# Reading a minibinder interface on an Rhs protein

## The starting design

The starting design is a minibinder of 66 residues, folded into three helices. It sits against the type IV secretion protein Rhs from Pasteurellaceae, shown here as a sequence that may be one domain of that protein.

Target: FQPTAQYHLEKMTIEEIRRAQTTHVGPNKKHLFAVGIFQMIPGTIFGKRKGDKCFMKWLSNYRYIKESEQLFDRKFQQLTPLYFWEDKQEPISLYFMGKTTVEEAAYAVSKEWASAAAPKNKETYKGKFISNGYMSYYAGDGMNKAHYSADVTIDALKETKKIIDDFGGYSLVKETTLLVLNK

Starting binder: MKEEEKILALILYAFPEKVNTESDYDESTKEEAKEFKKEVKEIKEELGKKSIEELREILKNAIKKR

Predicted starting complex, target first:
Amino acid sequence: FQPTAQYHLEKMTIEEIRRAQTTHVGPNKKHLFAVGIFQMIPGTIFGKRKGDKCFMKWLSNYRYIKESEQLFDRKFQQLTPLYFWEDKQEPISLYFMGKTTVEEAAYAVSKEWASAAAPKNKETYKGKFISNGYMSYYAGDGMNKAHYSADVTIDALKETKKIIDDFGGYSLVKETTLLVLNK
Amino acid sequence: MKEEEKILALILYAFPEKVNTESDYDESTKEEAKEFKKEVKEIKEELGKKSIEELREILKNAIKKR
């Protein structure tokens, strides 16, 4: 039995998602962990402690959210990249705005997604290693290993920036997204 | 999805599509993510038939209607 097989996530309210991710619900008392098209864990959506960055806090700067009424629907989930780029891993949006290097953005990506290797010459977590461009930011933790090189991440960032620029730049894309999807 | 929503999905998902790796923890979520990747692929094909100028105009008009 997979506890998530019985959930229709897009029909659940944010309140129901919070409960399913933080308490035992369902027949086997298992928690949801990563949810949605962007595989968000409870700490990412709701935070763990006071003052933590989280998606709900970031989104509240743009609209009031009543968790008992807001669905975890497709439009809500599609807002997630803006949170990751702008608040959680700010160097990513700074790169899209032309305010930092693609290497700094790729470094931020490696901190967020363990499968993306840290760029060459960047320190890994707590300075354990200096990356050769092929090792995880979390190298040495016994669990995480990079699945693709930092060059793959850099290429993806460059391609995304080109798309963003084609549509008028990061600020316009963000504003358009919030007007169109944030409802 | 409305056409302006498809355009925004391409912009917002292009980066995670190329770097994101799937989790093994949530089968329901994996199916939704898999289906969404398929939808983005279809949207890329559909919207690839239009020029960038046409796509910009679609977004501009969607904003004006608000």

Helix 1 lies along a largely hydrophobic surface that runs from the target's Leu181 past Phe167 to Val109. Helix 2 meets the target loop around Val35 and Ile37, while helix 3 gathers around target Phe167.

All structures and outcomes here are model predictions, with no experimental test behind them. Each trial makes one or more substitutions in the template, the best design so far, and is compared with it.

## Helix 1 and the approach to helix 2

Trial 1 makes F15H in helix 1, and this variant is predicted to bind much less tightly than the template. The binder's Phe15 packs against target Val109, Ala156, Leu157 and Thr160. Histidine keeps only Ala156, adds a hydrogen bond to target Glu159, and the binder shifts. A smaller, more polar ring probably suits this hydrophobic patch poorly.

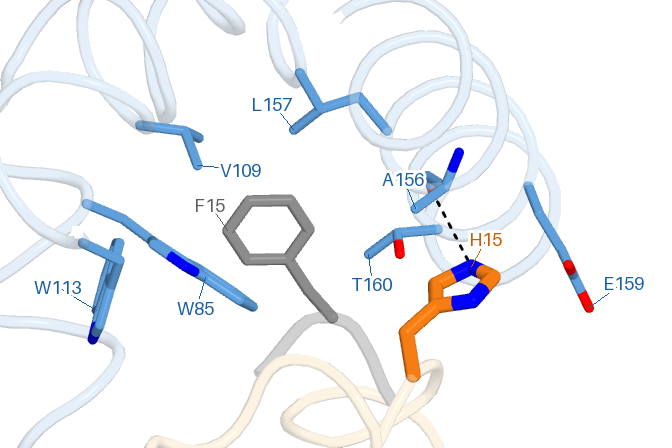
F15H near target Val109, Ala156, Leu157, Glu159 and Thr160, with the old side chain gray, the new one orange and target residues blue. Dashes in these pictures mark polar contacts in a single prediction; the text goes by what most predictions agree on, which may be fewer bonds.

Trial 2 combines A9G in helix 1, Y25Q in the following loop and E27I in helix 2. The modeled complex suggests that they greatly loosen binding. None of these positions has much contact with the target before or after, so contacts do not explain the loss. Glycine may destabilize helix 1, but its effect is not isolated.

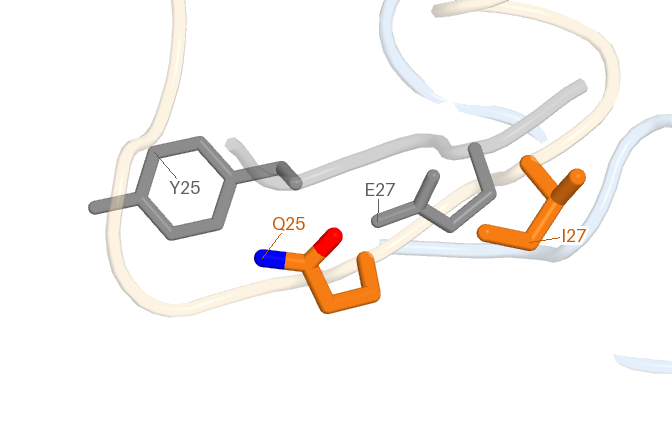
Y25Q and E27I, with the old binder overlaid on the new pose and no target residue near enough to draw.

Trial 3 makes Y25M alone, and the variant's affinity is estimated to be higher than the template's. The binder's Tyr25 has no lasting contact, whereas methionine packs against target Gln39, and binder Ser23 gains a hydrogen bond to the same residue. A flexible, nonpolar chain seems to settle here more readily than tyrosine or glutamine. Y25M enters the template.

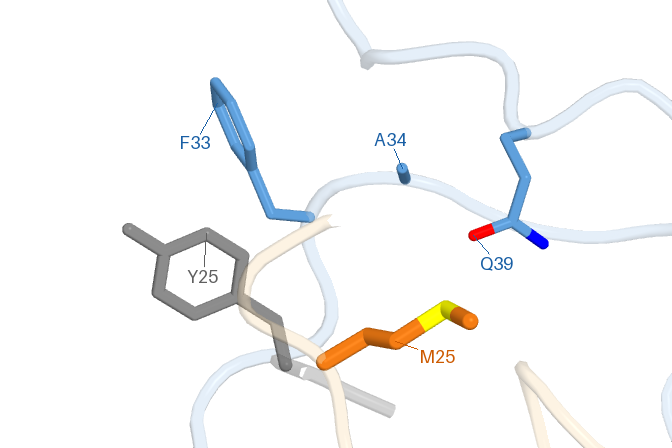
Y25M beside target Phe33, Ala34 and Gln39.

Trial 4 makes T29W in helix 2, and the predicted grip on the target loosens. The binder's Thr29 rests on target Leu9 and Val35. Tryptophan instead lies against target Gly36, Ile37 and Gln39, hydrogen bonding to the Gly36 backbone. Meanwhile binder Phe15 loses target Thr153 and Thr160, so the bulky ring may win its contacts at the expense of helix 1.

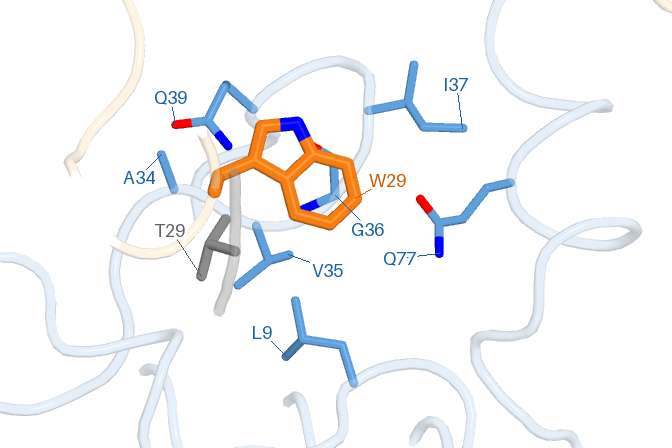
T29W among target Leu9, Val35, Gly36, Ile37 and Gln39.

Trial 5 makes E5N near the start of helix 1, giving a variant expected to bind far less tightly than the template. The binder's Glu5 forms a salt bridge with target Lys75 and packs on target Leu181. Asparagine keeps the packing but, being shorter and neutral, loses the bridge. That missing charge pair is the likeliest cause.

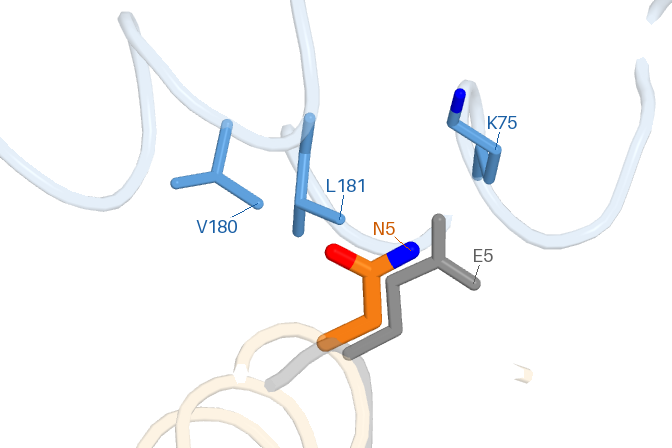
E5N near target Lys75, Val180 and Leu181.

## Contacts across the three helices

Trial 6 combines P16N in helix 1, T29S in helix 2 and I52L in helix 3. According to the model, the set tightens binding. The binder's Asn16 still packs on target Phe38, and its Leu52 still meets target Asp166 and Phe167. Binder Ser29 gives up target Leu9 but fits against Val35 and Gly36, hydrogen bonding to the backbone of Ala34 and Gly36. The Ser23 hydrogen bond gained earlier disappears.

A small hydroxyl side chain plausibly suits this exposed target backbone, and removing proline may ease helix 1, but no single substitution can take the credit. All three join the template.

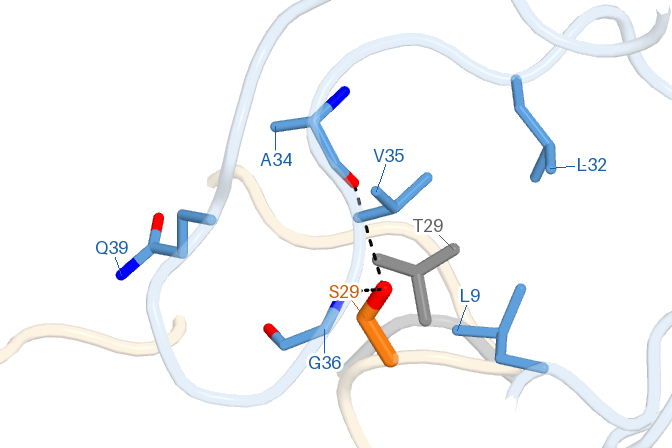
T29S beside target Leu9, Ala34, Val35 and Gly36.

Trial 7 makes L10I, A14Q and N16L, all in helix 1, and the estimated affinity falls far below the template's. Binder position 10 stays clear of the target. Position 14 trades target Thr160 for Ile163, and Leu16 adds target Pro81 and Trp113 to Phe38. However, binder Phe15 loses target Thr153 and its backbone hydrogen bond to Thr160. The larger side chains may unseat this stretch of helix, though their effects cannot be separated.

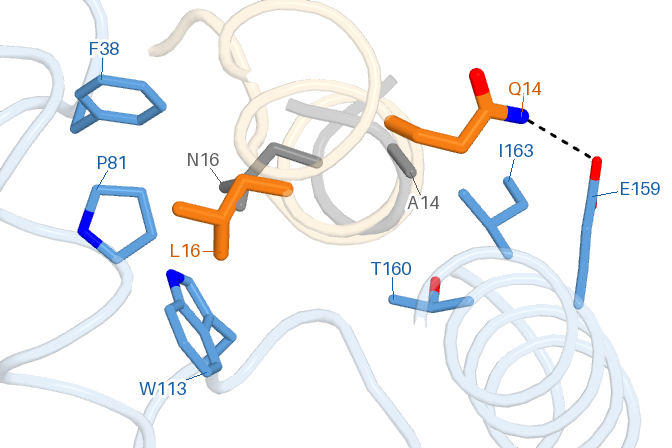
N16L and A14Q near target Phe38, Pro81, Trp113, Thr160 and Ile163.

Trial 8 combines I11L in helix 1, F36Q in helix 2 and R66W at the C terminus. The computed grip loosens greatly, and the model cannot place the binder with confidence. In the template, Ile11 packs on target Ile163, Phe167 and Val173, Phe36 on target Ile37, Arg74 and Gln78, and Arg66 on target Leu179 and Val180. Three separate contact sites change at once, and without a reliable structure the cause remains open.

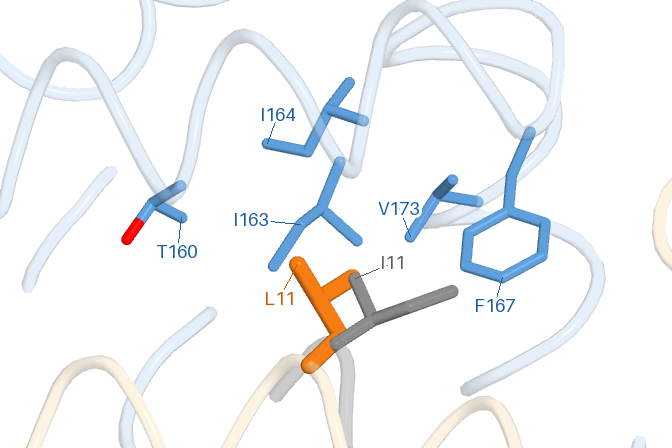
I11L near target Ile163, Phe167 and Val173.

Trial 9 makes A9N, F36W and I63V, one in each helix, and the variant is predicted to bind less tightly than the template. The binder's Asn9 gains a hydrogen bond to target Gln78, while its Trp36 exchanges Gln78 for target Phe38. Binder Val63 keeps target Thr176 but trades Leu179 for Leu172 and Glu175. Binder Leu8 and Leu12 also lose some hydrophobic partners, which may outweigh the additions.

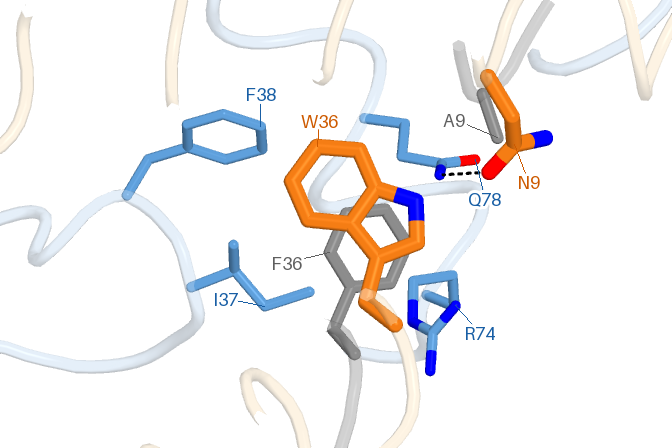
F36W and A9N near target Ile37, Phe38, Arg74 and Gln78.

Trial 10 makes V19K in helix 1, which the model suggests sharply loosens binding. The binder's Val19 packs on target Tyr148. Lysine lies against target Trp113 instead, and binder Ala14 and Phe15 each lose a contact. A long, charged chain seems a poor replacement for a compact, nonpolar one beside these aromatic rings.

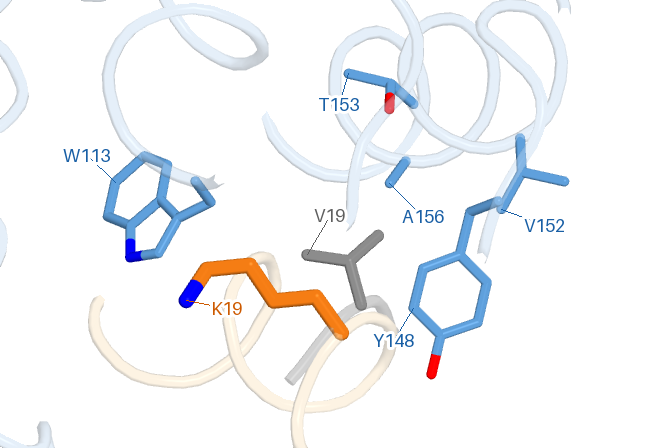
V19K near target Trp113, Tyr148 and Thr153.

## The loop and the start of helix 2

Trial 11 makes S28D early in helix 2, and affinity is estimated to be close to the template's. The binder's Ser28 packs on target Tyr7 and Leu9 and hydrogen bonds to the Tyr7 backbone. Aspartate keeps these, reaches target Ala5 and Gln6, and forms a salt bridge with target Lys30. The cost of stripping water from the carboxylate may cancel the gain. The template keeps serine.

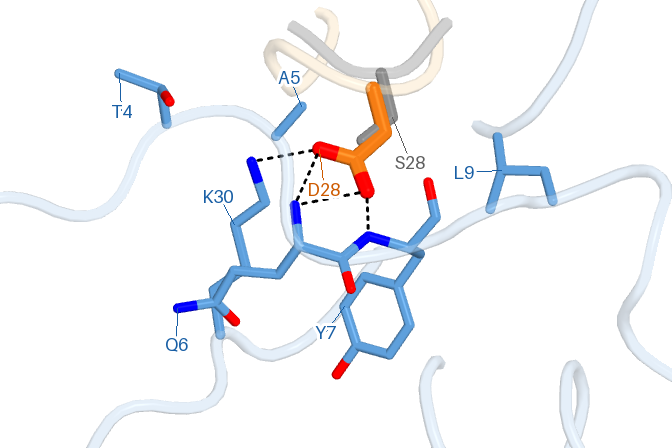
S28D near target Ala5, Gln6, Tyr7, Leu9 and Lys30.

Trial 12 makes T21D in the loop after helix 1, and the predicted grip stays about the same. The binder's Thr21 only grazes target Gln39, while aspartate hydrogen bonds to target His147. At the rim of an interface, such a bond may do little more than replace one with water. Threonine stays.

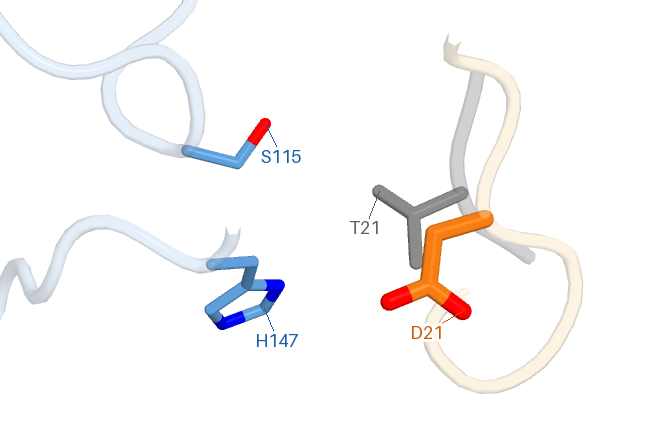
T21D near target Ser115 and His147.

## Helix 1 and its flanking contacts

Trial 13 combines L8M and L12F in helix 1 with R66Y at the C terminus. The variant is computed to bind much less tightly than the template. The binder's Met8 trades target Val180 for Val173, and its Phe12 adds target Pro81 and Trp85. Binder Tyr66 removes a like-charge pairing with target Lys183 but loses the hydrogen bond to the Leu179 backbone. Binder Tyr13, Ala14 and Phe15 all lose contacts, so the set may lever helix 1 out of its seat.

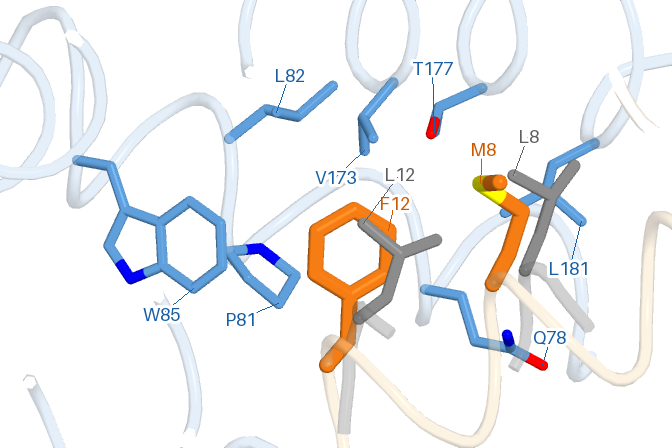
L12F and L8M near target Pro81, Leu82, Trp85, Val173, Thr177 and Leu181.

Trial 14 makes E5L in helix 1, D26E in the loop and S29L in helix 2, and modeled binding loosens greatly. The binder's Leu5 touches target Lys75 but cannot form a salt bridge, and position 26 remains marginal. Binder Leu29 leaves the Ala34 to Gly36 stretch of the target for Thr4, losing its backbone hydrogen bonds. These changes echo E5N and T29W, although this trial cannot apportion the loss.

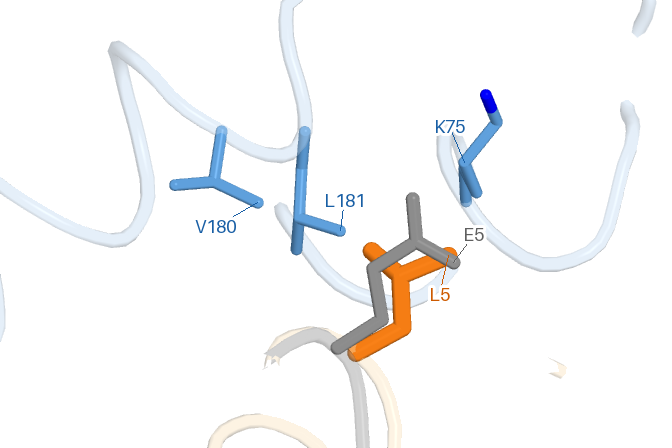
E5L near target Lys75, Val180 and Leu181.

Trial 15 combines F15I in helix 1 with E27F and E39W in helix 2. The estimated affinity is far lower than the template's. The binder's Ile15 keeps target Leu157 and Thr160 but swaps Val109, Thr153 and Ala156 for Trp85 and Phe96, and the binder shifts. Its Phe27 and Trp39 only brush the target, and the salt bridge from position 39 to target Arg74 is gone. Losing the ring at 15 and losing the charge at 39 are both plausible causes.

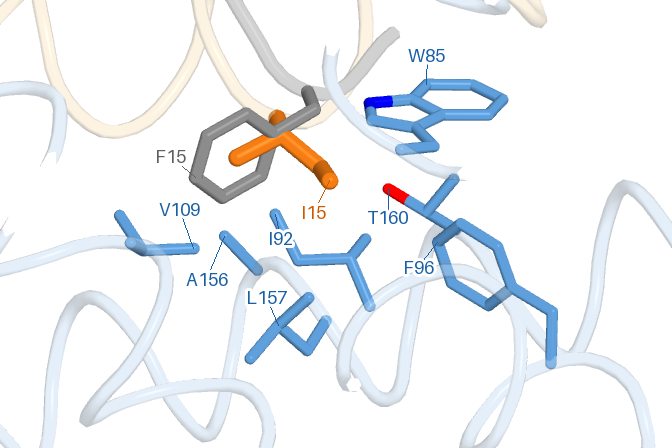
F15I among target Trp85, Phe96, Val109, Ala156, Leu157 and Thr160.

## The assembled interface

The best design overall comes from trial 6 and carries P16N, Y25M, T29S and I52L. It is predicted to bind far more tightly than the starting design, and its interface is modeled with confidence.

Final binder: MKEEEKILALILYAFNEKVNTESDMDESSKEEAKEFKKEVKEIKEELGKKSLEELREILKNAIKKR

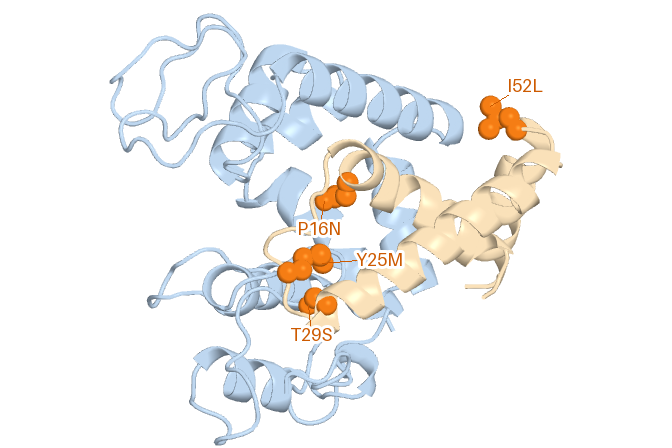
The final complex, with the target pale blue, the binder pale orange and the side chains that differ from the start as orange spheres.

## What this target wants

The predictions favor a closely fitted hydrophobic face on helix 1. The clearest single-substitution evidence supports phenylalanine at binder position 15, against target Val109 and Leu157, and compact valine at 19, against target Tyr148. Binder Leu8, Ile11 and Leu12 complete this face, although they change only in combinations. Helix 3 adds hydrophobic packing around target Phe167.

Around this core, the model favors glutamate at binder position 5 for target Lys75 and methionine at 25 for target Gln39. It also prefers a small hydroxyl side chain at 29, facing the target backbone from Ala34 to Gly36. Less certain is the value of binder Phe36 and Glu39 beside target Arg74. Positions 21 and 28 tolerate aspartate with no predicted gain.

The predictions argue against a polar ring at binder position 15, lysine at 19, bulk at 29 and loss of the charge at 5. Added contacts deserve caution whenever they cost helix 1 its existing fit.